# Fitting a nanobody to a bacterial Knr4/Smi1-like protein

An aspartate sat in the middle of the site, a charged residue on a helix otherwise rich in small, oily side chains. It belonged to our target, a bacterial Knr4/Smi1-like domain-containing protein, and facing it was a 126-residue nanobody. Every structure and every effect on binding described here was computed, and none was measured in a laboratory.

The target: MLSSKVIEFCQGKGWWHENVPKEYEEALKKLNIDLQSDFAQFYLHADDGPTFYSRHQEIYQICWVMENTVYLEDMTVAQLTLGLPEAYIPLDSFEGEGGFFYNRQTGEVVLVELGESIELFLNGESRPEWPDFNTFLEWYFELKEEKAI

The starting nanobody: EVQLVESGGGVVQPGGSLRLSCAASGFTISDYNMHWVRQAPGKGPEWVSSIIALGDIILYADSVKGRFTISRDNSKNTLYLQMNSLRPEDTALYYCARTKSLFFSDLLVKGSRFYSSQGTLVTVSS

Numbering ran sequentially along each chain, without an antibody scheme. That aspartate, target D74, met binder residues F103, F104 and S105 in the nanobody's third hypervariable loop. In each round, a script mutated the best design so far, the incumbent.

## Round 1: F103W and F104Y

Both mutations enlarged aromatic rings. Binder F103 had nestled among target D74, V77, A78, P90, S93, F94 and F101, while F104 lay against target V70 and E73. The predicted verdict on the pair was greatly reduced binding. The nanobody could not be placed reliably, so crowding of the pocket was only a guess.

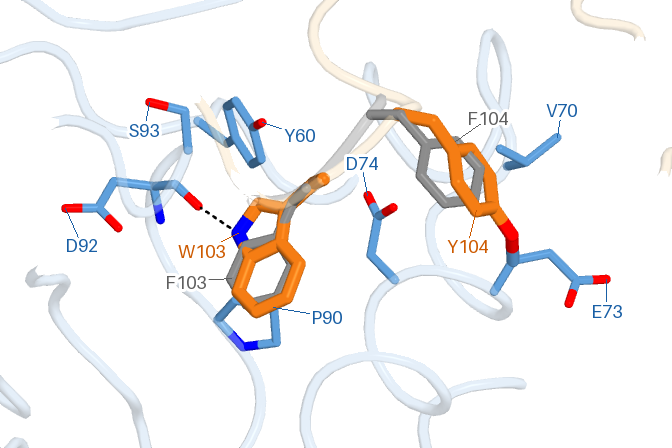
F103W and F104Y, with old side chains in gray, new ones in orange, and target residues including V70, D74 and S93 in blue. Here and below, any dashes link polar atoms that lie close in one sampled model; the description keeps to bonds found in a majority of the models.

## Round 2: F103Y and S105I

Here the pocket ring gained a hydroxyl, and binder S105 lost the one that had hydrogen-bonded to target T69 and D74. For this pair, the computed consequence was far worse binding. No dependable arrangement emerged, and either burying a polar group or removing those bonds could have been responsible.

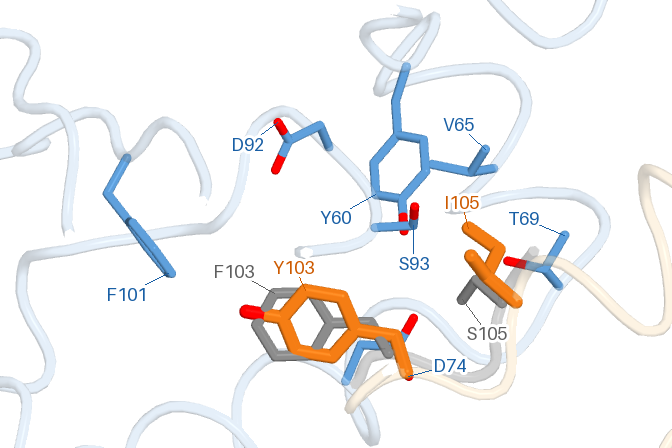
F103Y and S105I near target Y60, T69, D74 and S93.

## Round 3: S101R and V109A

Binder S101 had rested against target S93 and E95, and V109 against target P50. With both mutations introduced, the prediction was improvement, and this became the incumbent. R101 added a hydrogen bond to S93, while A109 met target W64. Arginine may have suited the acidic surroundings, or alanine may have let the loop settle, but neither was tested alone.

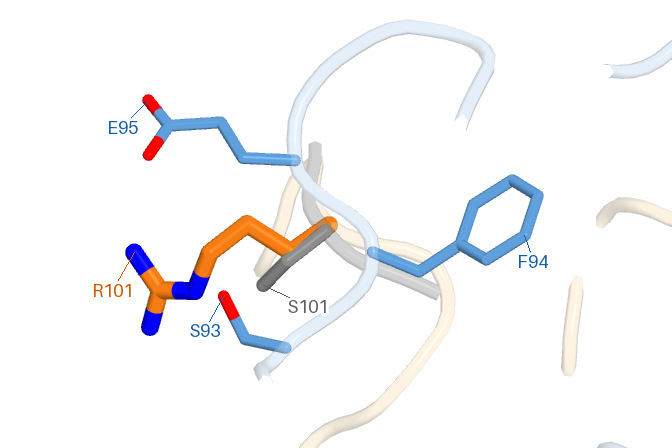
S101R beside target S93, F94 and E95.

## Round 4: F103M and L108T

Binder F103 still filled its pocket, whereas L108 only grazed target T69. All told, the variant was predicted to bind far more weakly. It yielded no trustworthy complex. Flexible methionine perhaps substituted poorly for a rigid ring, although L108T may have contributed.

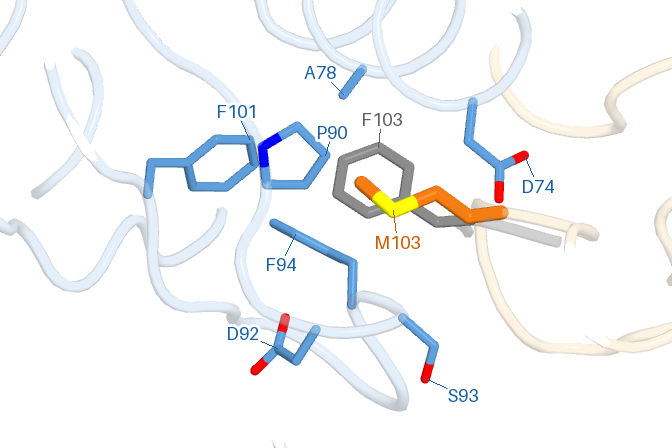
F103M among target D74, A78, P90 and F94.

## Round 5: L59I and S105W

Binder L59 had brushed target E73, T76 and V77, and the S105 side chain now hydrogen-bonded to target Y60 and D74. The modelled verdict was sharply reduced binding. Again the binding position was unresolved. Tryptophan plausibly overfilled a small polar niche, though its effect could not be separated from that of L59I.

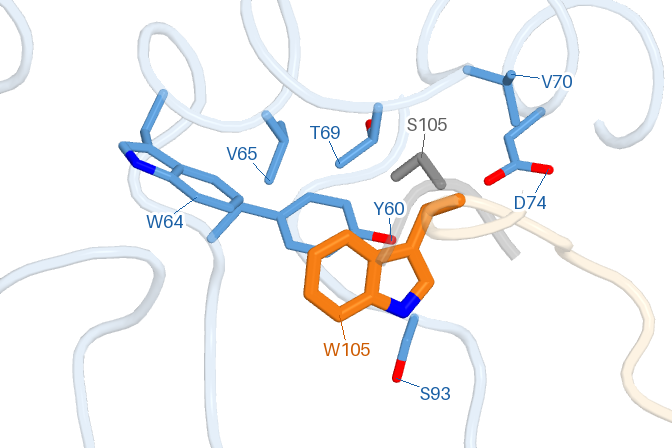
S105W near target Y60, W64, T69 and D74.

## Round 6: F104I

Binder F104 had leaned on target V70 and E73, with its backbone hydrogen-bonded to D74. This single mutation had a clear predicted consequence: binding improved, and the variant became the incumbent. I104 kept V70 and the backbone bond but left E73, while the neighboring S105 side chain regained its bond to target T69. A compact aliphatic group probably fitted beside V70 better than a ring did.

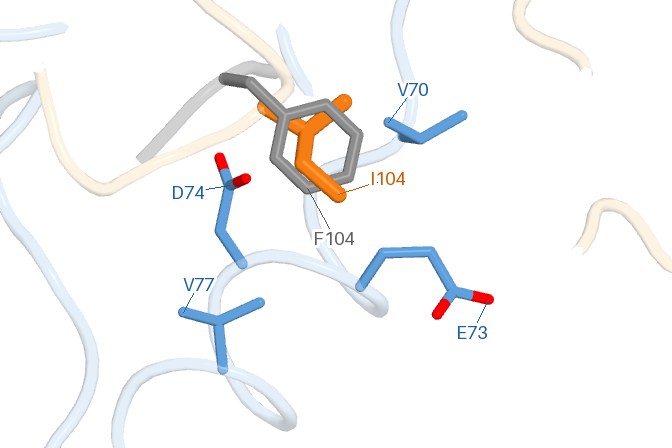
F104I facing target V70, E73, D74 and V77.

## Round 7: I57V and R101Q

Binder I57 had touched target L80, and R101 had by now formed a salt bridge with target E95. Once these mutations were made, the computed verdict was improvement, and both were carried forward. V57 reached target L80 and T81, while Q101 stayed against S93 and E95 without the bridge. Binder D106 also no longer sat close to target E58, so relief of charge repulsion may have helped. Neither mutation could claim the credit alone.

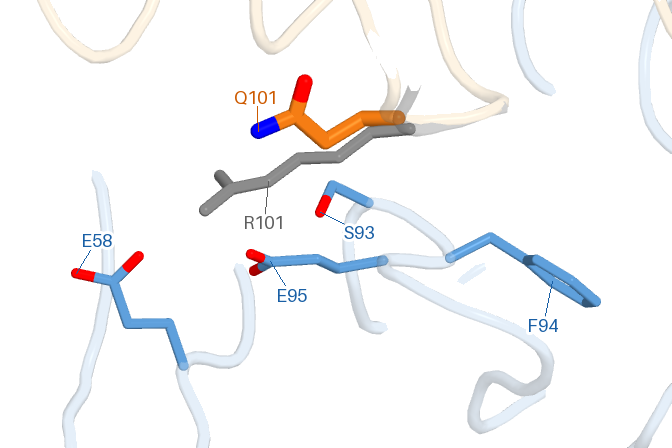
R101Q with target E58, S93, F94 and E95.

## Round 8: I104F and A109V

Both mutations restored starting residues. Binder I104 had been touching target V70 and V77, and A109 target W64. Taken together, they gave a variant expected to bind more weakly. F104 traded V77 for E73, while V109 stayed on W64. Exchanging an oily neighbor for an acidic one likely hurt, consistent with round 6, though valine may have shared the blame.

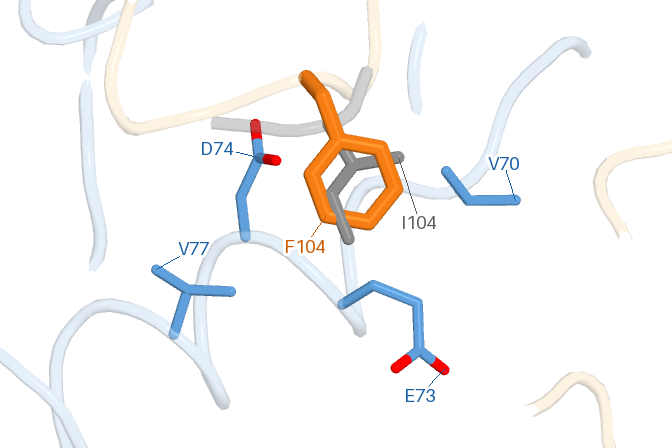
I104F beside target V70, E73, D74 and V77.

## Round 9: Q101N and A109Y

Binder Q101 had lain along target S93 and E95, with A109 against target W64. The predicted verdict was essentially unchanged binding, so the incumbent stayed. N101 hydrogen-bonded to S93, and Y109 spread across target P50, T51, Y60 and W64. However, binder S105 lost its bond to the target V70 backbone and binder D106 left S93, so gains and losses may have cancelled.

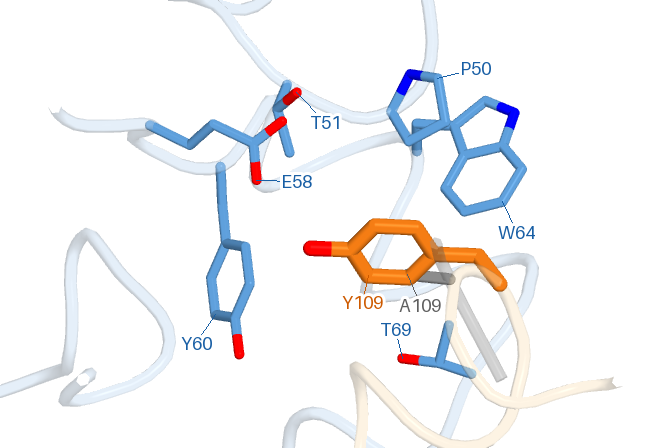
A109Y with target P50, T51, Y60 and W64.

## Round 10: Q101S

Binder Q101, beside target S93 and E95, reverted to serine. As for the computed consequence, binding roughly held, and the incumbent kept its glutamine. Serine gave up E95 but hydrogen-bonded to S93, suggesting that this position tolerated polar side chains of different lengths.

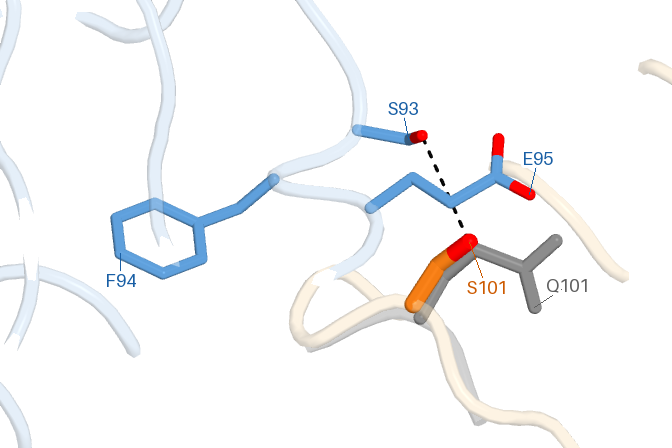
Q101S next to target S93, F94 and E95.

## Round 11: L59F

Binder L59 had sat against T76 and V77 on the target helix. With phenylalanine introduced, the prediction was no real change, and leucine stayed. F59 also reached target L80, but binder V57 lost that residue and binder I52 lost V77. The ring seemed merely to redistribute contact.

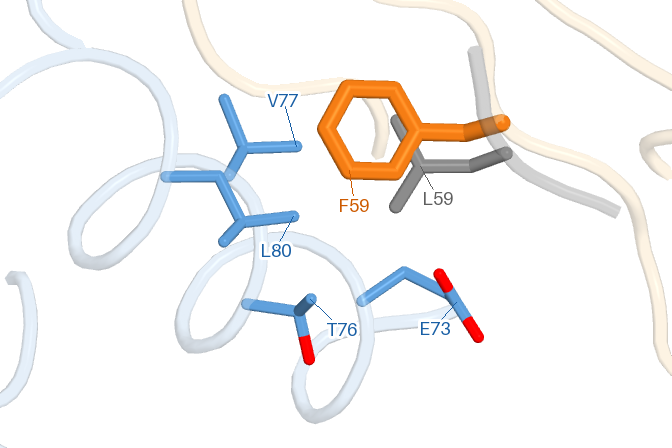
L59F along target E73, T76, V77 and L80.

## Round 12: L102I and A109T

Binder L102 had tucked against target V77, T81, L82 and F94, with a backbone-to-backbone bond to F94, and A109 had touched target W64. Overall, this variant was modelled to bind more weakly. I102 lost T81 and shifted its backbone bond to target S93, while T109 added target P50. Branching next to the backbone may have spoiled the fit at 102, although that mutation was not isolated.

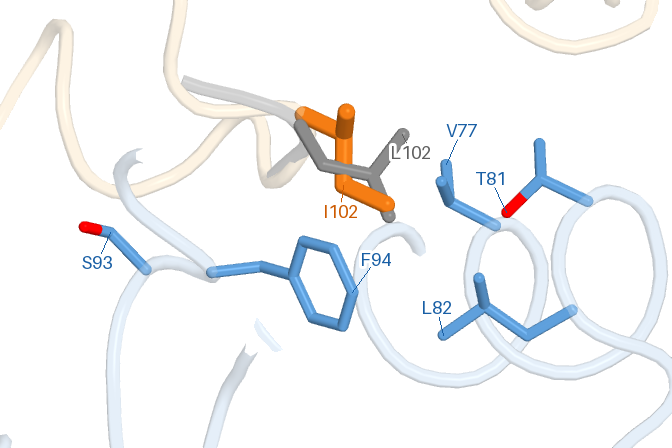
L102I among target V77, T81, L82 and F94.

## Round 13: L59F and F103S

Binder L59 had bordered target T76 and V77, while F103 occupied the pocket containing target A78, P90 and F94. The computed verdict on this pair was reduced binding. S103 kept the backbone bond to target S93 and gained a hydrogen bond to target Y60, but abandoned the hydrophobic walls. F59 again reached L80. Since L59F alone had been neutral, the vacated pocket was the likely cause.

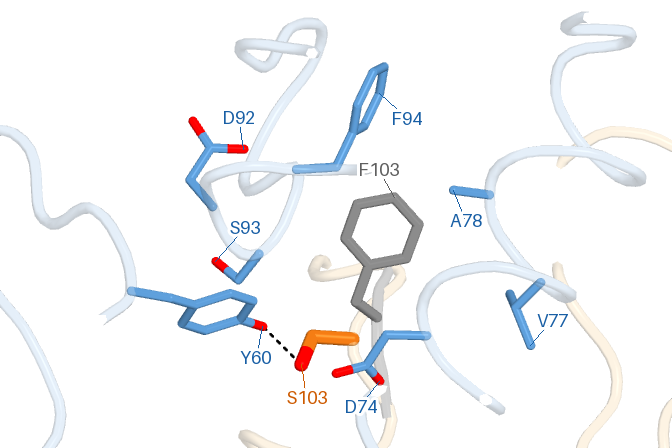
F103S with target Y60, D74, A78, S93 and F94.

## Round 14: L54E and L102V

Both binder leucines had touched target T81, and L102 also reached V77, L82 and F94. The predicted consequence here was large: binding worsened severely. E54 only skimmed target L80, and V102 made faint contact with target S93, F94 and E95. A new charge and a shorter side chain probably loosened the hold on this largely oily patch, in unknown proportions.

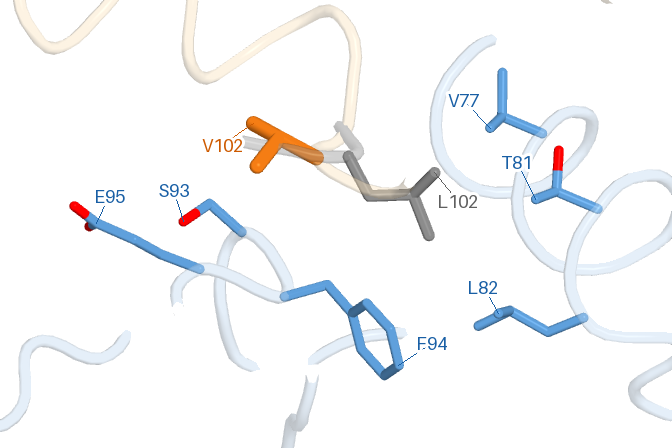
L102V near target V77, T81, L82 and F94.

## Round 15: V57Y and F103T

Binder V57 had rested on target L80 and T81, and F103 had extended to target P90 and F101. When both mutations went in, the modelled verdict was severe impairment. Y57 kept its neighbors and bonded to the L80 backbone. T103 bonded to target Y60 and touched D74 and S93, while binder L102 lost its backbone bond to target F94. The new hydrogen bonds apparently could not replace a filled pocket, though tyrosine may have carried its own cost.

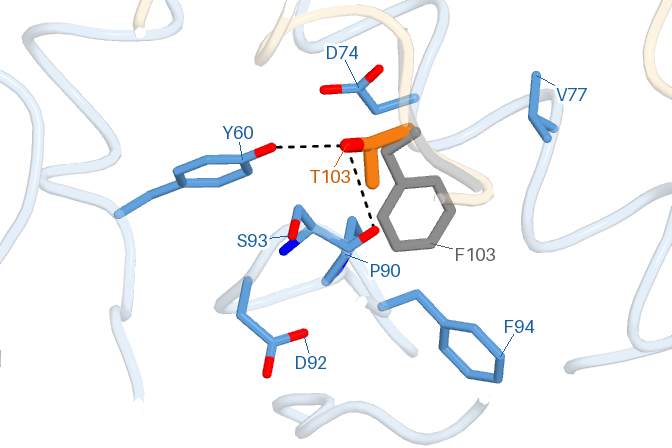
F103T with target Y60, D74, P90 and S93.

## Round 16: L54I

Binder L54 had touched target T81. All told, the variant was predicted to bind about as well as the incumbent, which was retained. I54 kept T81 and added target L114, but the extra contact brought no evident benefit.

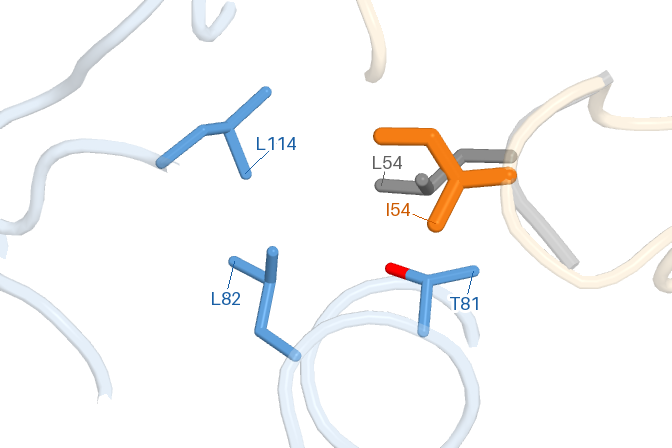
L54I beside target T81, L82 and L114.

## The outcome: I57V, S101Q, F104I and V109A

The best design was the incumbent from round 7. It was predicted to bind far better than the starting nanobody, through a confidently modelled interface that included a salt bridge from binder K110 to target E58.

Its sequence: EVQLVESGGGVVQPGGSLRLSCAASGFTISDYNMHWVRQAPGKGPEWVSSIIALGDVILYADSVKGRFTISRDNSKNTLYLQMNSLRPEDTALYYCARTKQLFISDLLAKGSRFYSSQGTLVTVSS

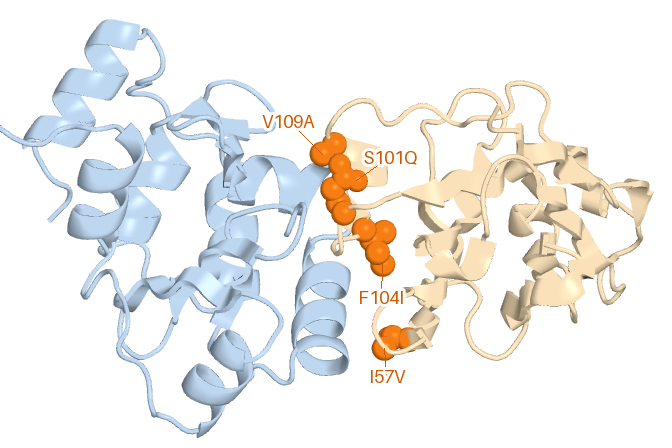
The final complex, with the target in pale blue, the binder in pale orange and side chains that differ from the start as orange spheres.

## What this target wanted

The predictions favored an interface carried by binder positions 102 to 105: leucine against the oily patch around target L82, phenylalanine in the pocket, compact isoleucine beside target V70, and a small serine hydrogen-bonded to target D74.

Around that core, they favored hydrophobic residues at binder 54, 57 and 59 along the target helix, and accepted several polar residues at 101. Alanine served at 109, although tyrosine was tolerated in one pairing.

The changes to avoid were any of the tested replacements for F103, bulk at 105, beta-branching at 102 and perhaps charge at 54, bearing in mind that each came with a second mutation. Extra contacts at the edges did not by themselves improve predicted binding, which seemed to depend most on a well-fitted central loop.